Q: Which surface of the target does the binder cover?

A: The target is a CheY-like chemotaxis protein from Spirosoma oryzae. The helical, 92-residue minibinder covers a face formed by two helices, a strand and adjoining loops. All structures and outcomes here come from computation, not from experiment.

Q: The target sequence is: MPFSPTILLVEANHGLAQTVVQTARRSFGNAIWHTAASLDEAIDCVEKNDRYRLLLVDQKVITGDSSTPPIESFVRHPSLIHTPVLLLSSQLDAARTKWAYEIGFSACHIKPTTTETWDTLLHQMHLYWFTINLVPPTRFRPTPSTTQTT

The starting binder is: MSEEFKKYLRELAEGGKDPNNEEALIGIASMVSMLYYTLKKRGKLEPEIVEILKEILEAGLDNKDKFKPELEGLRENIVEVVKEFVEAAAAS

This is the structural model for those sequences.
Amino acid sequence: MPFSPTILLVEANHGLAQTVVQTARRSFGNAIWHTAASLDEAIDCVEKNDRYRLLLVDQKVITGDSSTPPIESFVRHPSLIHTPVLLLSSQLDAARTKWAYEIGFSACHIKPTTTETWDTLLHQMHLYWFTINLVPPTRFRPTPSTTQTT
Amino acid sequence: MSEEFKKYLRELAEGGKDPNNEEALIGIASMVSMLYYTLKKRGKLEPEIVEILKEILEAGLDNKDKFKPELEGLRENIVEVVKEFVEAAAAS
């Protein structure tokens, strides 16, 4: 039996967080969900668990508190080197998208406002991130011998 | 990418031919945002995925006159990201 993946949701609204986790059962099955209500809590979670499979981070958690550690340091945390970190924003534009990719987010999405649209987004996230074949973090060095290409 | 993913992307592309299908456009934006990760990690996308993205542009996403004003921001975001994919494919 493969281990159940663990997912971290960073969302300040506890009621919404519980609704999202419950909605996710349709697409994510028996995945284990952790929640953090602030960036400080999310940092604590990541320091205690280096096996998160996916992170969902609400934009409001990272823009509403100047006393928190820089979001870039969190997104690039060593425990997350192989973990996609997704940004949820109420608005999406090219500047926000470019900023998110530059600091290390793996994608950014329009934050849903209904259970139905959450279910749709969660299905899309599962379909992509649980079927993607990530390249291992290994260096390729060209060698005199031919690399298998077929 | 899995065949299931490609099938889903084609379904969204078909829905996105209707410039007023907000659900399809939101889905396209979501998928395109995640595909950007693959582009950055591998330097390229599968040819089939690039062709689907080109079809999305050719279906009229470049033509803003067909879209409701409230969908313009979403349309523009998709177009800008998809054009980057096409440029990257041409450069390789």
């Amino acid at each position: 039996m493969p281990f159940s993946p663990t997912i971290l949701l960073v969302e300040a609204n506890h009621g919404l967080a519980q609704t999202v986790v419950q909605t996710a059962r349709r697409s994510f099955g028996n995945a284990i969900w952790h929640t953090a209500a602030s960036l400080d809590e999310a940092i604590d979670c990541v320091e205690k668990n280096d096996r998160y499979r996916l992170l969902l981070v609400d934009q409001k958690v990272i823009t509403g508190d100047s006393s928190t550690p820089p979001i870039e340091s969190f997104v690039r945390h060593p425990s997350l080197i192989h973990t996609p970190v997704l940004l949820l924003s109420s608005q999406l534009d090219a500047a926000r998208t470019k900023w998110a990719y530059e600091i290390g987010f793996s994608a950014c999405h329009i934050k849903p406002t209904t259970t139905e649209t959450w279910d749709t987004l969660l299905h899309q996230m599962h379909l992509y991130w649980f079927t993607i074949n990530l390249v291992p973090p290994t260096r390729f060095r060209p060698t005199p011998s031919t690399t298998q290409t077929t | 990418m899995s065949e299931e993913f490609k099938k889903y992307l084609r379904e969204l592309a078909e829905g996105g031919k209707d410039p007023n299908n907000e659900e399809a456009l939101i889905g396209i934006a979501s998928m395109v945002s995640m595909l950007y990760y693959t582009l950055k990690k591998r330097g390229k996308l599968e040819p089939e995925i690039v062709e689907i993205l080109k079809e999305i542009l050719e279906a009229g996403l470049d033509n803003k006159d067909k879209f409701k004003p409230e969908l313009e921001g979403l349309r523009e975001n998709i177009v800008e990201v998809v054009k980057e994919f096409v440029e990257a494919a041409a450069a390789s």

Each variant is compared with the reference, the best design so far. What comes of mutating binder methionine 34 to lysine, tyrosine 36 to threonine and glutamate 80 to isoleucine?

A: This variant scores far below the starting design. The model cannot place it reliably on the target. Met34 normally rests against the target's His109, Gln124, Tyr128 and Trp129, so burying a charge there may be costly, though the mutations cannot be separated.

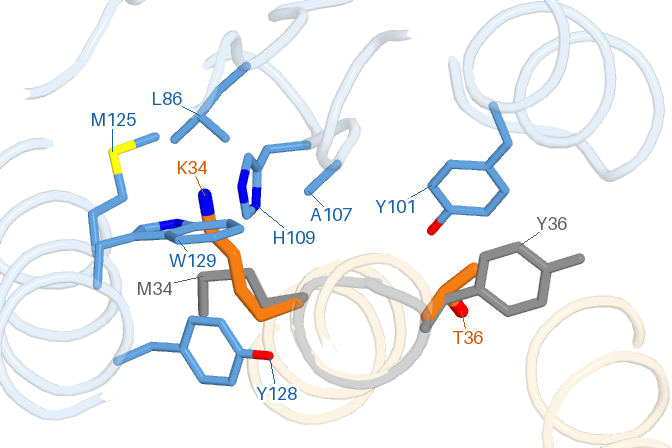
Methionine 34 to lysine and tyrosine 36 to threonine, overlaid on the starting pose near target Tyr101, Tyr128 and Trp129, with old side chains gray, new ones orange and the target blue. Each close-up shows one of several predicted models, with close polar atoms joined by dashes; the description keeps to bonds found in a majority of the models.

Q: What about tyrosine 8 to valine, in the binder's first helix?

A: By the model, it is more likely to bind, and it becomes the reference. Tyrosine touches the target's His123, Gln124 and Leu127 and hydrogen-bonds to Gln124; valine keeps only Leu127. Binder Asn77 gains a hydrogen bond to the target's Ala94 backbone. Perhaps a compact hydrophobic group lets the binder settle better.

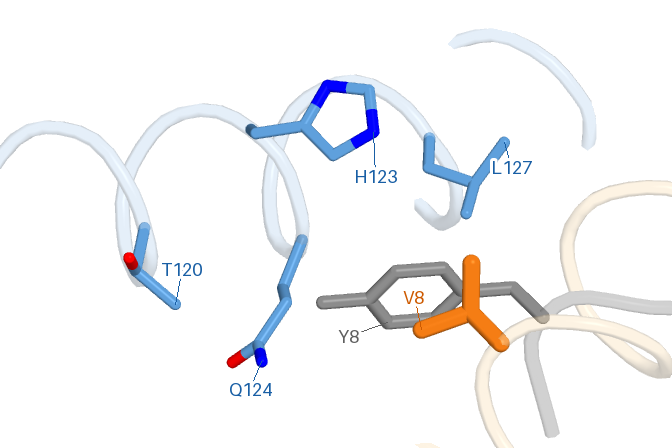
Tyrosine 8 to valine, beside target His123, Gln124 and Leu127.

Q: And glycine 27 to tyrosine with glutamate 80 to isoleucine?

A: The pair is far inferior by the score. In the second helix, Gly27 only grazes the target's Gln124, whereas tyrosine presses against Thr120 and Gln124. Ile80, like glutamate, touches target Ala94. The ring may crowd a close approach, but either mutation could be responsible.

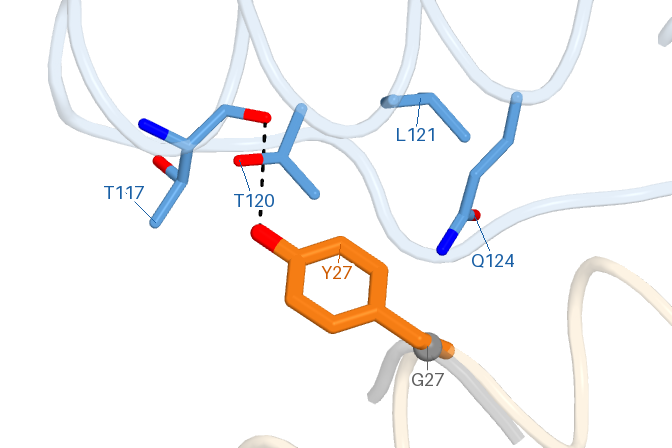
Glycine 27 to tyrosine, near target Thr120 and Gln124.

Q: How does leucine 74 to valine fare, in the fourth helix?

A: It scores about level with the reference, which stays. Leucine's marginal contact with target Ile110 disappears, as does binder Asn77's bond to the Ala94 backbone. Neither seems essential.

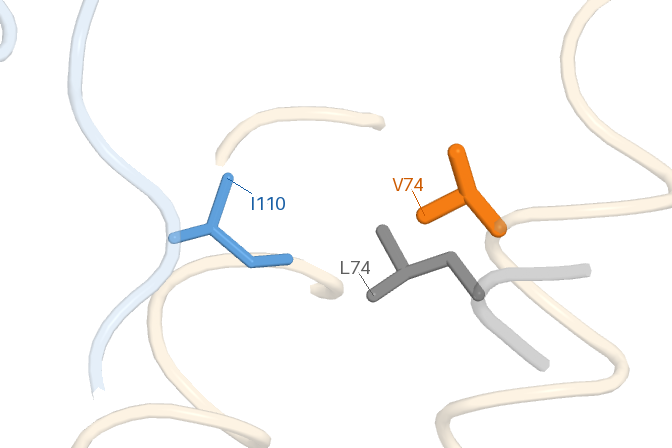
Leucine 74 to valine, with target Ile110.

Q: What of alanine 29 to serine, tyrosine 36 to arginine and glutamate 80 to serine?

A: This variant scores above the reference, and all three mutations carry forward. Position 29 still just brushes target Leu92, Arg36 takes over the packing on Tyr101, and Ser80 draws back from Ala94. Binder Met34 and Tyr37 gain contacts with target Met125 and Tyr128, respectively. Arginine can lie favorably along an aromatic ring, and removing glutamate might ease repulsion from target Asp93, but no mutation earns individual credit.

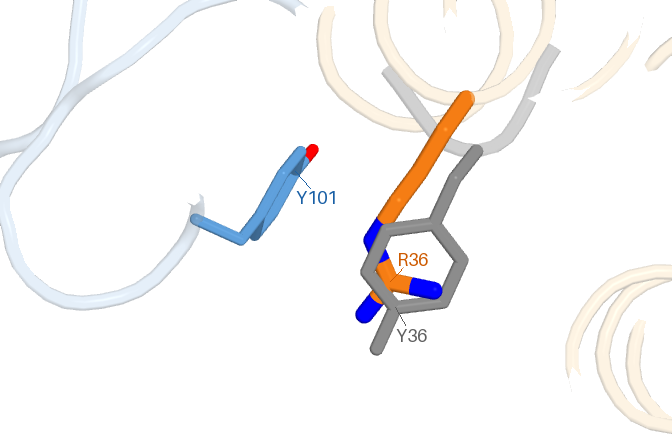
Tyrosine 36 to arginine, beside target Tyr101.

Q: What happens with methionine 1 to tyrosine?

A: The model finds it much less likely to bind. Both side chains at this tip of the binder touch the target's Tyr128 and Ile132, but binder Tyr37 loses Tyr128 and Asn77 loses Ala94, while other contacts form. Flexible methionine may fit where a rigid ring shifts the binder.

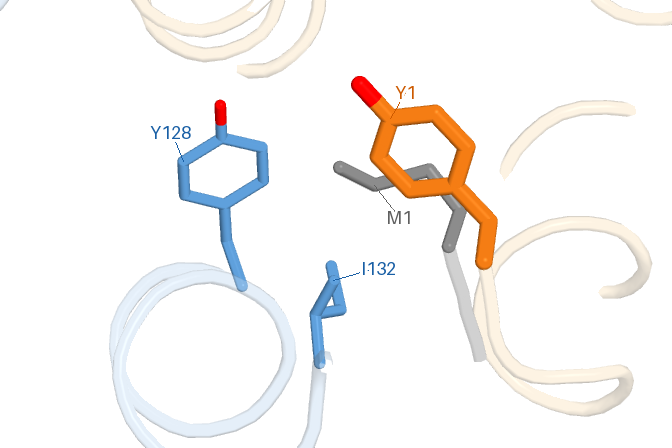
Methionine 1 to tyrosine, against target Tyr128 and Ile132.

Q: And lysine 41 to phenylalanine, in the second helix?

A: The score is essentially unchanged, so the reference stands. Lysine has no lasting target contact, while phenylalanine reaches the target's Leu134 and Pro137. Extra hydrophobic packing at this edge apparently adds little.

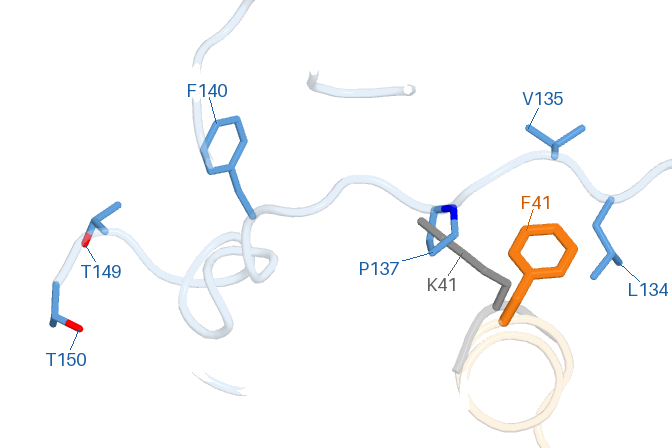
Lysine 41 to phenylalanine, near target Leu134 and Pro137.

Q: How about valine 8 to arginine, arginine 36 to tyrosine and asparagine 77 to glutamine?

A: By the score, that combination is inferior. Arg8 trades packing on target Leu127 for a hydrogen bond to Gln124, and Tyr36 still meets Tyr101. The longer Gln77 touches target Asp93 and Thr97 but lacks asparagine's hydrogen bond to Thr97 and its Ala94 contact. Any of these changes could contribute.

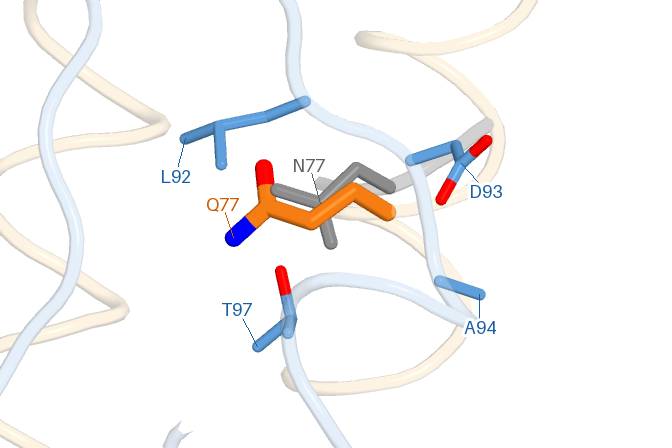
Asparagine 77 to glutamine, near target Asp93, Ala94 and Thr97.

Q: What do methionine 34 to leucine and threonine 38 to isoleucine do?

A: Together they score far below the reference. No dependable pose emerges. Isoleucine lacks the hydroxyl with which Thr38 hydrogen-bonds to target Tyr128, and branched leucine may fit poorly between His109, Tyr128 and Trp129. Both explanations are plausible.

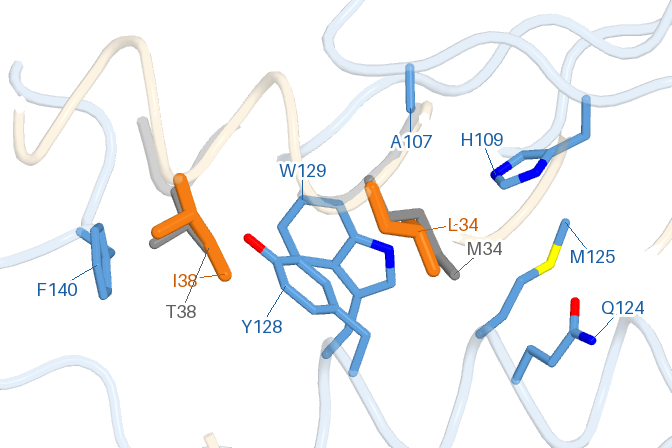
Methionine 34 to leucine and threonine 38 to isoleucine, near target His109, Tyr128 and Trp129.

Q: And methionine 1 to phenylalanine with lysine 41 to glutamate?

A: This pair is much less likely to bind, by the model. Phe1 keeps the target's Tyr128 and Ile132, and Glu41 stays clear of the target, but binder Met34 loses Met125 and Tyr37 loses Tyr128. That echoes tyrosine at position 1, although the charge reversal may also matter.

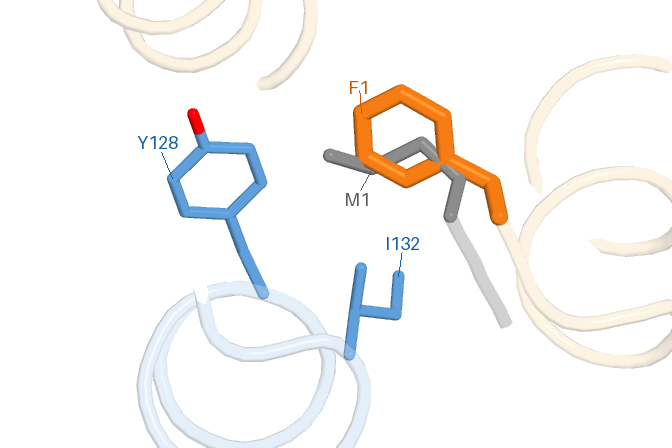
Methionine 1 to phenylalanine, against target Tyr128 and Ile132.

Q: What about phenylalanine 67 to tyrosine, in a loop, with phenylalanine 85 to isoleucine, in the fourth helix?

A: The variant is superior by the score and becomes the reference. Neither position steadily touches the target, before or after. Binder Glu76 and Asn77 gain packing on target Ala94 and Thr97, while the Met34 contact with Met125 and the Tyr37 contact with Tyr128 lapse. The benefit may come indirectly, through the binder's own fold.

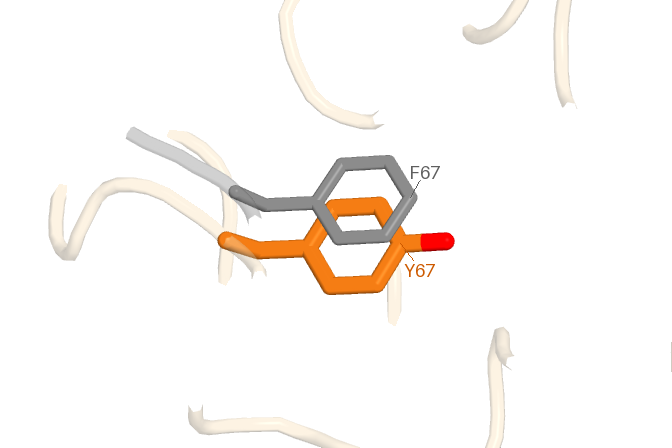
Phenylalanine 67 to tyrosine, with no target residue close enough to show.

Q: How does methionine 34 to aspartate compare?

A: It scores below the reference. Aspartate hydrogen-bonds to the target's His109 and Trp129 and still touches Tyr128, but loses methionine's packing on His109 and Gln124. The new bonds probably fail to repay the cost of stripping water from a charge in this aromatic pocket.

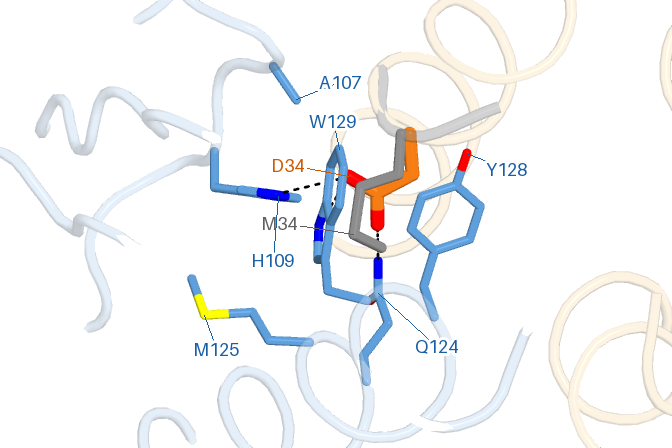
Methionine 34 to aspartate, among target His109, Tyr128 and Trp129.

Q: And glutamate 4 to methionine with glutamate 23 to aspartate?

A: By the model, binding is about equally likely, and neither is kept. Met4 leans on target Leu127 as glutamate does, while the shorter Asp23 loses a faint touch on Thr117. Both positions seem tolerant.

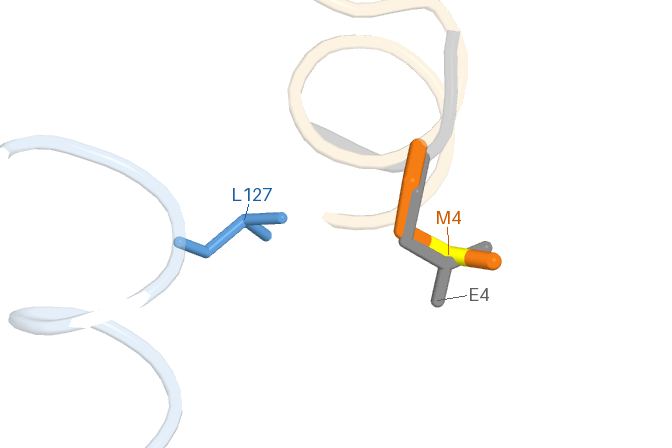
Glutamate 4 to methionine, beside target Leu127.

Q: What follows from arginine 36 to serine with glycine 73 to tyrosine?

A: The result is far inferior by the score. Ser36 still touches target Tyr101. Gly73 lightly borders the target's Leu92, Asp93 and Ala94, whereas tyrosine reaches Ile110, which binder Ile26 no longer touches. Binder Glu76 and Asn77 lose their packing on Ala94 and Thr97. The ring may displace the fourth helix, though losing arginine could hurt too.

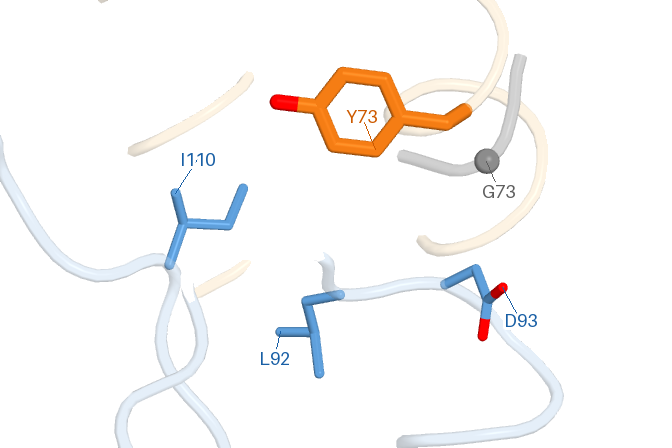
Glycine 73 to tyrosine, near target Leu92, Asp93 and Ile110.

Q: What about methionine 1 to phenylalanine with methionine 34 to leucine?

A: It scores far below the reference. Phe1 retains the target's Tyr128 and Ile132, and Leu34 keeps His109, Tyr128 and Trp129 but loses Gln124. Binder Val8 also leaves Leu127. Both mutations appear in other poor variants, but never alone, so their shares remain unclear.

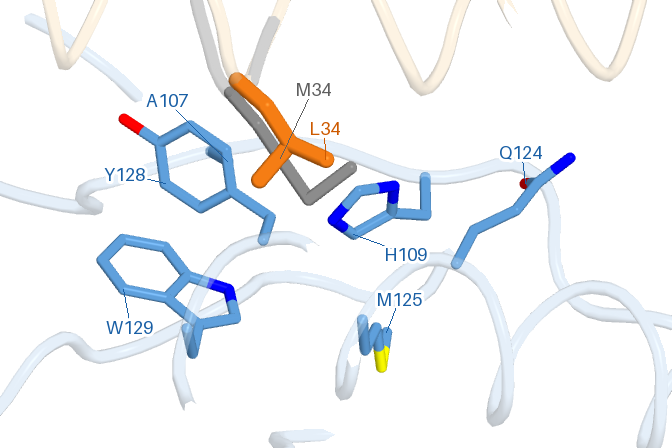
Methionine 34 to leucine, near target His109, Gln124, Tyr128 and Trp129.

Q: Which design is best overall?

A: The one carrying Val8, Ser29, Arg36, Tyr67, Ser80 and Ile85. It scores far above the start, with a confidently predicted interface.

Its sequence is: MSEEFKKVLRELAEGGKDPNNEEALIGISSMVSMLRYTLKKRGKLEPEIVEILKEILEAGLDNKDKYKPELEGLRENIVSVVKEIVEAAAAS

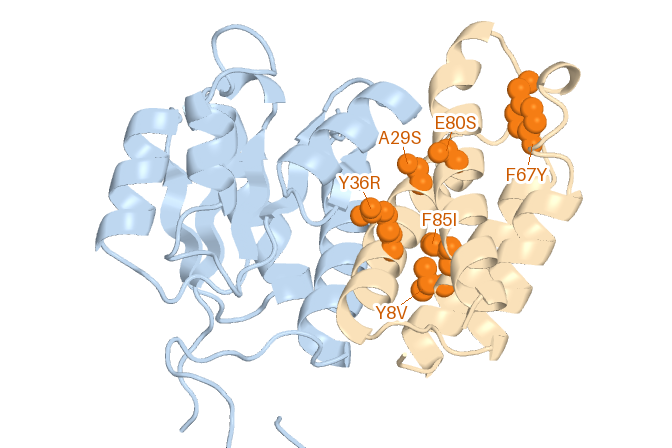
The final complex, with the target pale blue, the binder pale orange and side chains that differ from the start as orange spheres.

Q: What does this target want from a binder?

A: The predictions favor flexible methionines at binder positions 1 and 34, flanking target Tyr128, and a small hydrophobic residue at 8, beside Phe5, against Leu127. Along the second helix, the hydroxyls of binder Ser30, Ser33 and Thr38 bond to the target's His109, Tyr101 and Tyr128, respectively. Binder Arg36 lies on Tyr101, Tyr37 packs on Trp129, and Arg42 bonds to the Asn133 backbone. In the fourth helix, Asn77 supplies a short polar group for target Thr97.

The predictions disfavor a ring at binder position 1 and a charge at 34. From combined mutations only, they also caution against leucine at 34, losing the hydroxyl at 38, and bulk in place of Gly27 or Gly73. Overall, they favor a snug fit over simply adding contacts.